A lysine, flanked along its strand by tyrosines, projects from the target toward acidic side chains on the starting nanobody. The target is the ribonucleoside-diphosphate reductase alpha chain/ribonucleoside-triphosphate reductase of Alkalibacterium, possibly a single domain of it. All structures and binding outcomes here are computer predictions, not measurements.

Target: MTGVGFKATKKTLRNLTDIRTNTTLLHSEYKPVPVEKRLENTKVVKMENGYAKIYVGDSKEGWVESLAEYLNLLTKVENEDIHTIKISYNSVRPEGERLKTFGGTASGPAPLQEMFAGIDNVLKNKVDPYLDPIETDDKGYGSVRPVHILDIGNLIGANVVVGGKRIF

Starting nanobody: QVQLQESGGGLVQAGGSLRLSCAGSGRTFSKFDMAWFRQAPGKEREFVSSIFSDDGSKVYRDSVKGRFTIARDNAANAVYLQMNSLKPEDTAVYYCAATLEGGTDSYWGQGTQVTVSS

Computed backbone of the complex, before any changes:
């Protein structure tokens, strides 16, 4: 099923780098580290064997960095050899931990896990059967359309902006 | 230092099976993410399968999913690749790779030849 047109409504779609859609996404089992060992900023380790690990930092900035690095792994030409991305949430404070300010408890890593899983589903054509599929070339690159960008944006807004900013 | 030695390659007819082994020495594998790669003549090395040290999760290249199984045996300091329903396009030199959790550098074996005849 090919050739279904899409409606380009924004300059950002015209400037979007093609994105790899065939990369495996894994979420490490959550085993929180002691508070003193938590990363504040996200760390990315790229390995010679073609897999990358994202260690999410325990901060609003860390969560945003993890998303940015995930997208960089899928879009920048220097990362074309990356076939597997594994995300560790072990630095993220667990659900229920009291926040430093009065009146709140932490969400834990679940909102971020849901965001990454949701984005992966969009890229793999697993969202809403009424969406036209992303067509992936023989090198694994697909061109996202406005509907895919909206879906990804909604996932970011629902999980990172609301959860991360309001919970820290 | 980690040294890796692959074995179990050979010539097999299409539809057949082989079990590759990767034996490690120098350091135990329990903290290493282990992977298999393959390289056919004139082609770039490609990922086949991995098994992660932190939770034992496994990844497979789509073309081998359901046919190949990776397994780790920490007591034997070894990783295995069970290859079933082999096809001529699986013909390659198979390499084992080990990367310490959190590290960037990988240790590689010398490779073992797998040849699948039609």
């Amino acid at each position: 099923m090919t050739g279904v047109g899409f409606k380009a409504t924004k300059k950002t779609l015209r400037n979007l780098t093609d994105i790899r859609t065939n990369t495996t996404l894994l979420h490490s089992e959550y085993k929180p580290v002691p508070v003193e060992k938590r990363l504040e900023n996200t760390k990315v380790v790229k390995m010679e064997n073609g897999y990358a690990k994202i260690y999410v930092g325990d901060s609003k900035e860390g969560w945003v960095e993890s998303l940015a690095e995930y997208l960089n792994l899928l879009t920048k030409v220097e990362n074309e050899d990356i076939h597997t991305i594994k995300i560790s949430y072990n630095s993220v404070r667990p659900e229920g931990e009291r926040l430093k300010t009065f009146g709140g408890t932490a969400s834990g890593p679940a909102p971020l896990q849901e965001m990454f899983a949701g984005i992966d589903n969009v890229l793999k054509n697993k969202v809403d059967p009424y969406l036209d599929p992303i067509e992936t070339d023989d090198k694994g690159y697909g061109s996202v359309r406005p509907v895919h960008i909206l879906d990804i944006g909604n996932l970011i807004g629902a999980n990172v902006v609301v959860g991360g900013k309001r919970i820290f | 230092q980690v040294q890796l030695q692959e074995s179990g390659g050979g010539l097999v007819q299409a539809g057949g099976s082989l079990r590759l082994s990767c034996a490690g020495s120098g350091r135990t594998f329990s903290k290493f993410d282990m992977a298999w790669f393959r390289q056919a003549p004139g082609k770039e090395r490609e990922f086949v399968s991995s098994i992660f040290s932190d939770d034992g999760s496994k990844v497979y290249r789509d073309s081998v999913k359901g046919r190949f199984t990776i397994a780790r045996d920490n007591a034997a300091n070894a990783v295995y690749l069970q290859m079933n329903s082999l096809k001529p396009e699986d013909t390659a030199v198979y390499y084992c790779a080990a990367t310490l959790e959190g590290g960037t550098d990988s240790y590689w074996g010398q490779g073992t030849q797998v040849t699948v005849s039609s």

Numbering runs sequentially along each chain, not by an antibody scheme. Every swap is in the binder, and the starting design is the first lead.

The first round tries p.Phe52Met/p.Thr104Arg. Phe52, in CDR2, rests against the target's Leu26, Tyr51 and Lys86, while Thr104, in CDR3, grazes target residues Val45 to Glu48. The variant likely ranks below the current lead as a binder. No reliable pose emerges; losing a broad aromatic face may contribute.

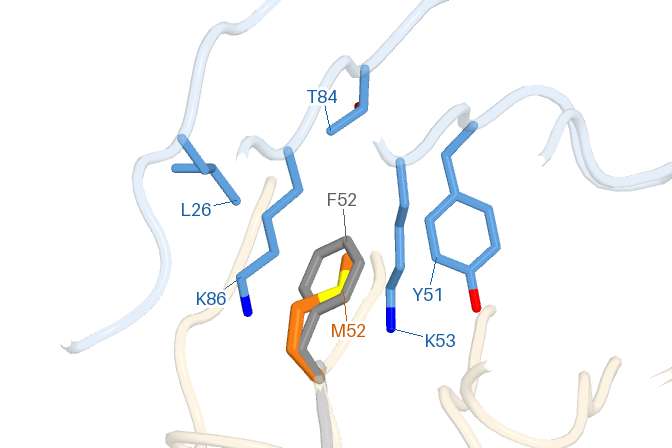
The p.Phe52Met swap overlaid on the earlier pose near target Leu26, Tyr51 and Lys86, with old side chains gray, new ones orange and target residues blue. Each close-up shows one of several predicted models, with close polar atoms joined by dashes; the description keeps to bonds found in a majority of the models.

Next comes p.Glu101Asp/p.Asp105Lys. Glu101 forms a salt bridge with the target's Lys53, and Asp105 sits near the target's similarly charged Glu48. Together the swaps push predicted binding upward, and both are kept. Asp101 retains the bridge and hydrogen-bonds to target Tyr55. Lys105 only brushes Glu48, but binder Thr104 and Ser106 gain backbone hydrogen bonds there, plausibly helped by the relief of repulsion.

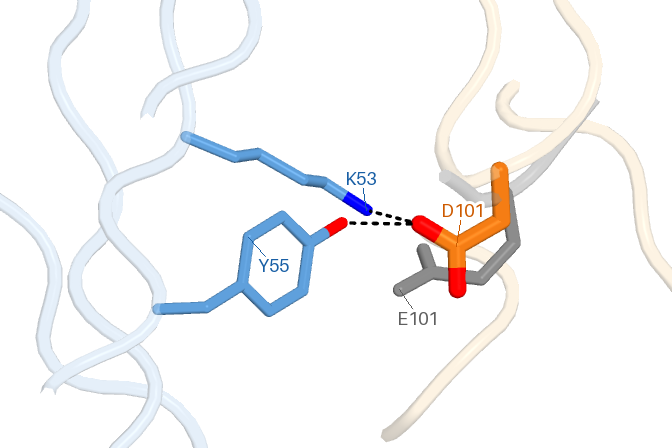
The p.Glu101Asp swap beside target Lys53 and Tyr55.

In p.Phe52Tyr/p.Asp54Ile/p.Gly103Ala, Phe52 starts against the target's Leu26, Tyr51, Lys53 and Lys86. Asp54 bonds to target Ser28, Lys31 and Lys86, and Gly103 skims target Val45 and Met47. With these swaps, predicted binding appears greatly diminished. Docking becomes uncertain, perhaps partly because isoleucine cannot make aspartate's polar side-chain bonds.

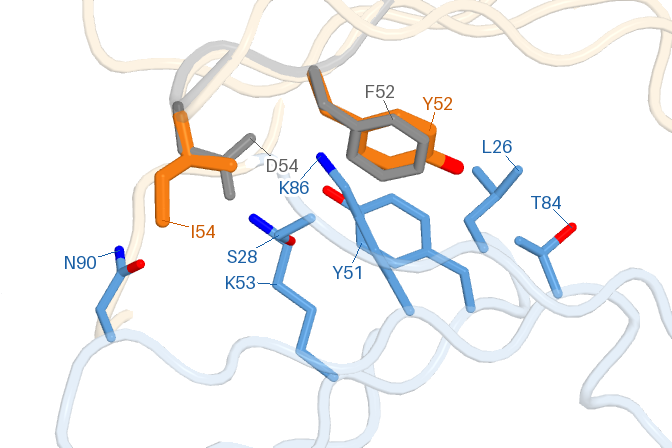
The p.Phe52Tyr/p.Asp54Ile swaps overlaid on the earlier pose near target Leu26, Ser28 and Lys86.

Round four, p.Asp33Leu/p.Phe52Tyr/p.Asp54Ser, alters the same CDR2 pair along with CDR1's Asp33, which touches the target's Tyr51 and pairs with its Lys53. The variant is predicted to perform far worse than the current lead and finds no dependable placement. Stripping acids from beside the target's lysines is a plausible cause, as is the added hydroxyl at position 52.

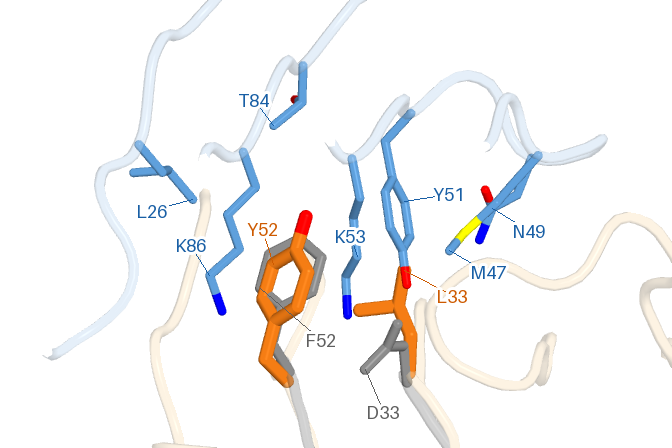
The p.Asp33Leu/p.Phe52Tyr swaps overlaid on the earlier pose near target Tyr51, Lys53 and Lys86.

Round five brings p.Asp55Lys/p.Gly103Tyr/p.Thr104Pro. Asp55 contacts the target's Glu29 and bridges to its Lys86, Gly103 makes little contact, and Thr104 shares a backbone hydrogen bond with target Glu48. The modelled complex binds more tightly than the current lead, and the variant takes over. Pro104 keeps that bond and settles against target Val45, possibly stiffening the loop, while Tyr103 merely grazes target Met47. Binder Asp101 gains a hydrogen bond to target Tyr51, although binder positions 33 and 55 lose their salt bridges.

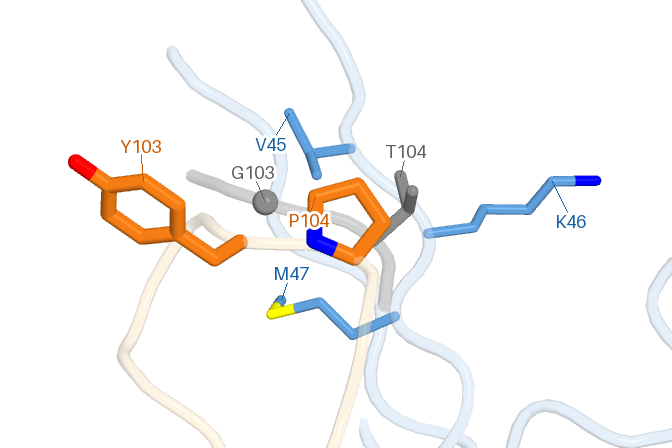
The p.Gly103Tyr/p.Thr104Pro swaps beside target Val45, Lys46 and Met47.

CDR3 changes again with p.Thr99Ile/p.Leu100Phe/p.Ser106Arg. Thr99 lies against the target's Met47 and hydrogen-bonds to its Asn49, Leu100 skims Met47, and Ser106 bonds to target Glu48. Against the target, the variant is expected to fare far worse. The pose shifts: Ile99 meets Met47 and Tyr51, Phe100 bonds through backbone to Lys53 and Tyr55, and Arg106 reaches Lys46, all on the target. Binder Phe47 and Val59 lose contacts, suggesting that the bulkier loop displaces the rest.

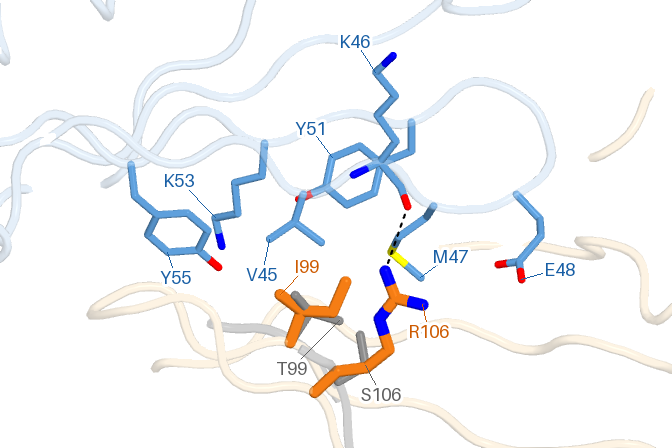
The p.Thr99Ile/p.Ser106Arg swaps near target Lys46, Met47 and Tyr51, with the old binder overlaid on the new pose.

The following round is p.Val59Leu/p.Asp101Leu/p.Tyr103Val. Val59 touches the target's Thr24, Asp101 engages its Tyr51 and Lys53, and Tyr103 is peripheral. The variant likely ranks far below the current lead, with no trustworthy pose. Leucine resembles aspartate in shape but offers Lys53 no charge, which may explain the drop.

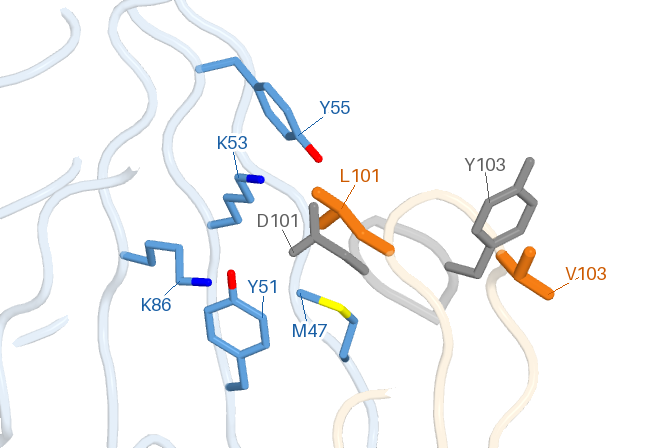
The p.Asp101Leu/p.Tyr103Val swaps overlaid on the earlier pose near target Met47, Tyr51 and Lys53.

With p.Ser50Asn/p.Pro104Arg/p.Ser106Ile, the outgoing Ser50 hardly meets the target's His83, while Pro104 and Ser106 hold its Val45 and Glu48. These swaps push predicted binding sharply downward. The binder's position is unresolved; larger side chains may disturb the close backbone approach to Glu48.

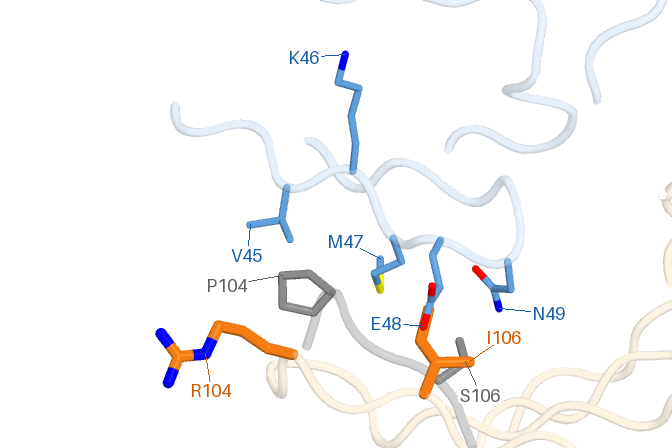
The p.Pro104Arg/p.Ser106Ile swaps overlaid on the earlier pose near target Val45 and Glu48.

Round nine tests p.Phe52Tyr/p.Gly102Phe/p.Lys105Tyr. Phe52 nestles among the target's Leu26, Tyr51, Thr84 and Lys86, whereas Gly102 and Lys105 make only glancing contact. In their place, the new rings appear to weaken predicted binding greatly, leaving no settled pose. Every Tyr52 variant has lost, hinting that a hydroxyl fits poorly, but it is never tested alone.

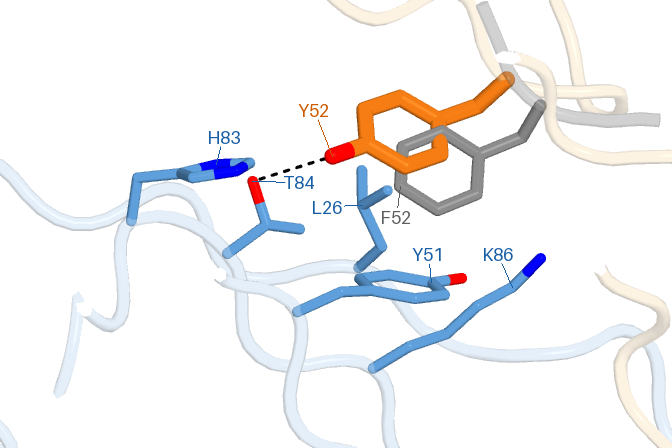
The p.Phe52Tyr swap among target Leu26, Tyr51, Thr84 and Lys86.

Then p.Asp101Phe/p.Ser106Asn replaces the partner of target Tyr51 and Lys53 and a partner of target Glu48. The variant is predicted to perform far worse than the current lead. It cannot be placed with confidence, which again fits a need for negative charge opposite Lys53.

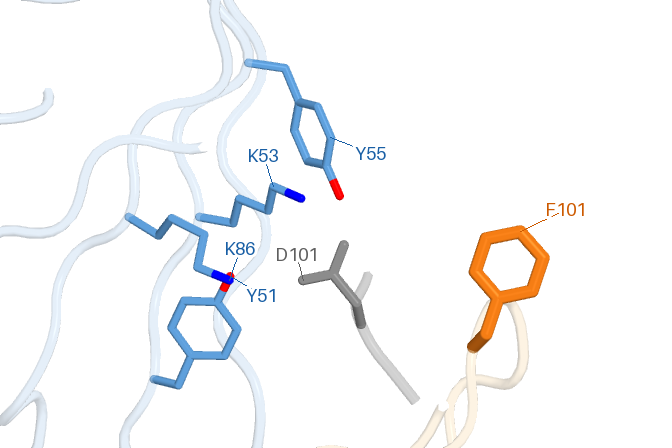
The p.Asp101Phe swap overlaid on the earlier pose near target Tyr51, Lys53 and Tyr55.

In p.Lys55Asp/p.Pro104Thr/p.Ser106Thr, Lys55 starts against the target's Glu29, Pro104 against its Val45, and Ser106 bonded to its Glu48. The modelled complex binds much less tightly than the current lead. Asp55 regains the bridge to target Lys86, but Thr104 lacks the Val45 contact and Thr106 lacks the hydrogen bond. The CDR3 losses seem to outweigh the restored bridge.

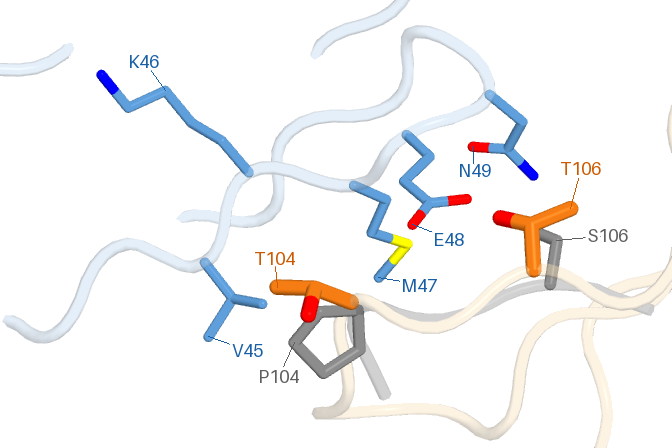
The p.Pro104Thr/p.Ser106Thr swaps beside target Val45, Glu48 and Asn49.

Round twelve, p.Lys55Asp/p.Asp101Glu, again changes the neighbor of target Glu29 and lengthens the acid facing target Tyr51 and Lys53. The variant is expected to fare far worse. Asp55 pairs with target Lys86, and Glu101 keeps the Lys53 bridge but trades Tyr51 for target Tyr55. Contacts with target Thr84 and Asn49 also lapse, so the extra methylene may unseat the fit.

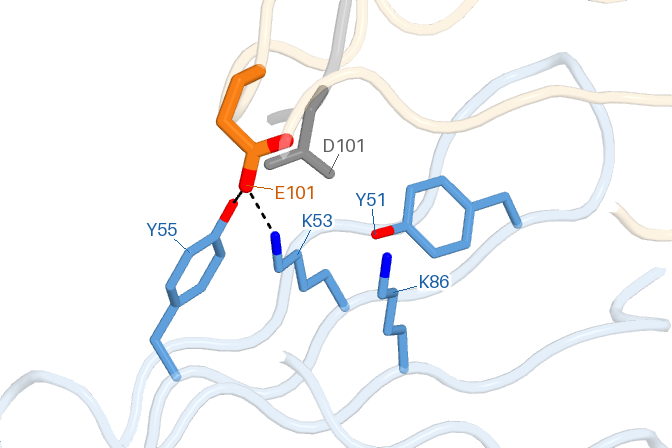
The p.Asp101Glu swap near target Tyr51, Lys53 and Tyr55.

Next is p.Asp33Asn/p.Lys55Asp/p.Ser57Thr. Asp33 now only brushes the target's Tyr51, Lys55 touches its Glu29, and Ser57 its Leu26. The variant likely ranks above the current lead and replaces it. Asp55 bridges to target Lys86, while Asn33 and Thr57 keep their predecessors' contacts. Binder Gly102 and Ser106 gain backbone-mediated hydrogen bonds to target Tyr55 and Asn49, respectively. The bridge may help here, and its return suggests that the two preceding losses arose in CDR3.

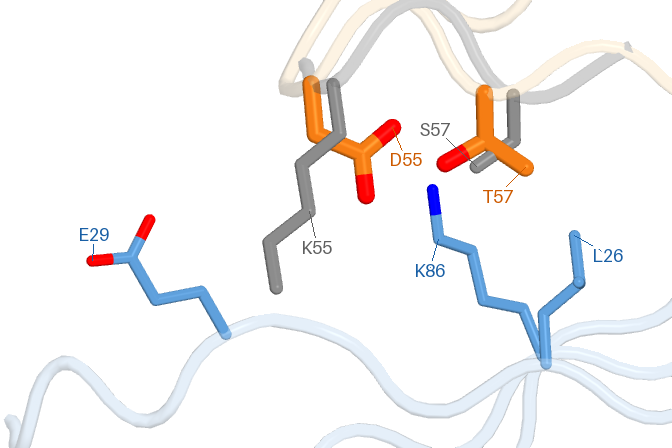
The p.Lys55Asp/p.Ser57Thr swaps beside target Leu26, Glu29 and Lys86.

Round fourteen applies p.Asn33Met/p.Gly102Met/p.Pro104Asn. Asn33 skims the target's Tyr51, Gly102 bonds to its Tyr55, and Pro104 holds its Val45 and Glu48. The swaps push predicted binding steeply downward, and no credible pose remains. Glycine and proline have unusual backbone preferences, so replacing both may reshape CDR3.

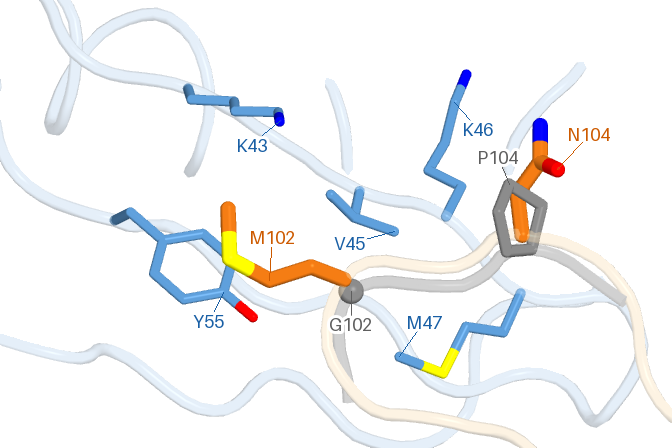
The p.Gly102Met/p.Pro104Asn swaps near target Val45, Met47 and Tyr55.

In p.Lys58Thr/p.Asp101Glu/p.Pro104Thr, Lys58 has no lasting target contact, Asp101 grips the target's Tyr51 and Lys53, and Pro104 covers its Val45. Predicted binding appears greatly diminished. Glu101 and Thr104 preserve the Lys53 bridge and Glu48 backbone bond, but lose Tyr51 and Val45, and binder Gly102 lets go of target Tyr55. Charge alone seems insufficient without a close fit.

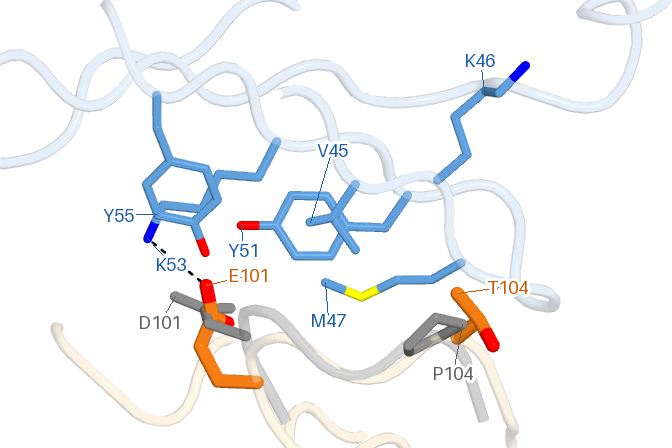
The p.Asp101Glu/p.Pro104Thr swaps near target Val45, Tyr51 and Lys53.

Round sixteen, p.Asp55Gln/p.Asp101Trp/p.Lys105Asn, replaces acids paired with the target's Lys86 and Lys53, plus a lysine grazing its Glu48. The variant is predicted to perform far worse than the current lead and has no well-defined pose. Position 101 is the likelier cause, since an earlier lead managed without an acid at 55.

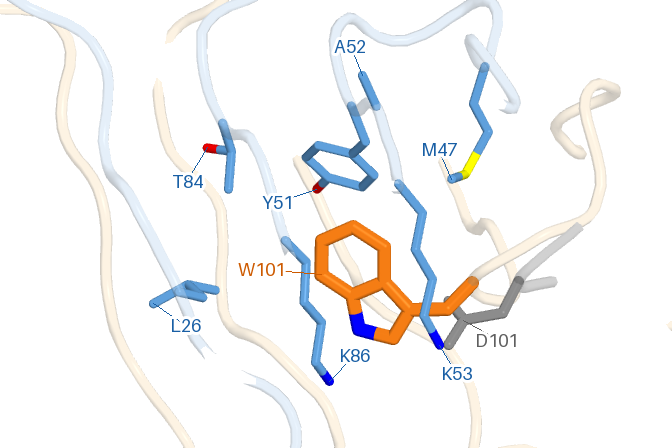
The p.Asp101Trp swap overlaid on the earlier pose near target Tyr51, Lys53 and Lys86.

The best design comes from round thirteen and carries p.Asp33Asn/p.Ser57Thr/p.Glu101Asp/p.Gly103Tyr/p.Thr104Pro/p.Asp105Lys. It has a confidently modelled interface and is predicted to bind far better than the start.

Final nanobody: QVQLQESGGGLVQAGGSLRLSCAGSGRTFSKFNMAWFRQAPGKEREFVSSIFSDDGTKVYRDSVKGRFTIARDNAANAVYLQMNSLKPEDTAVYYCAATLDGYPKSYWGQGTQVTVSS

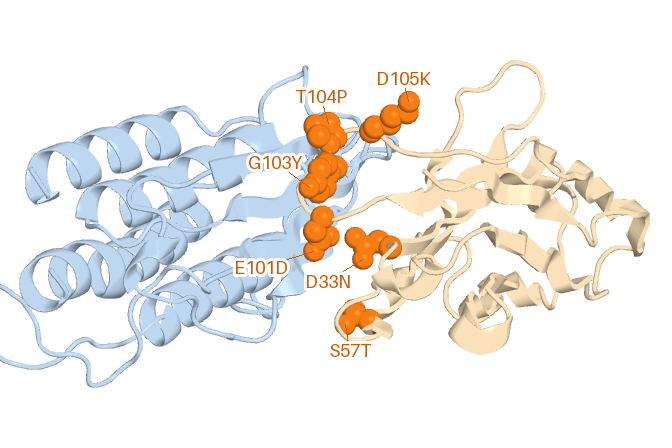
The final complex, with the target pale blue, the binder pale orange and side chains that differ from the start as orange spheres.

Because swaps always came in groups, individual preferences remain inferences. In CDR3, the predictions favor a short acid at binder position 101, facing target Lys53 and Tyr51, glycine at 102 beside target Tyr55, and proline at 104 against target Val45. Small polar residues at 99 and 106 suit the target's Met47 to Asn49 stretch.

In CDR2, they favor phenylalanine at 52 against target Leu26 and Tyr51, with aspartate at 54 and, less strictly, 55 facing target Lys86. Binder Thr57 and Val59 cover target Leu26 and Thr24, while framework Phe37 and Trp108 meet target Asn49 and framework Phe47 meets target His83. The predictions discourage an acid at 105 near target Glu48, longer or nonpolar residues at 101, tyrosine at 52, and added bulk at 102 or 106.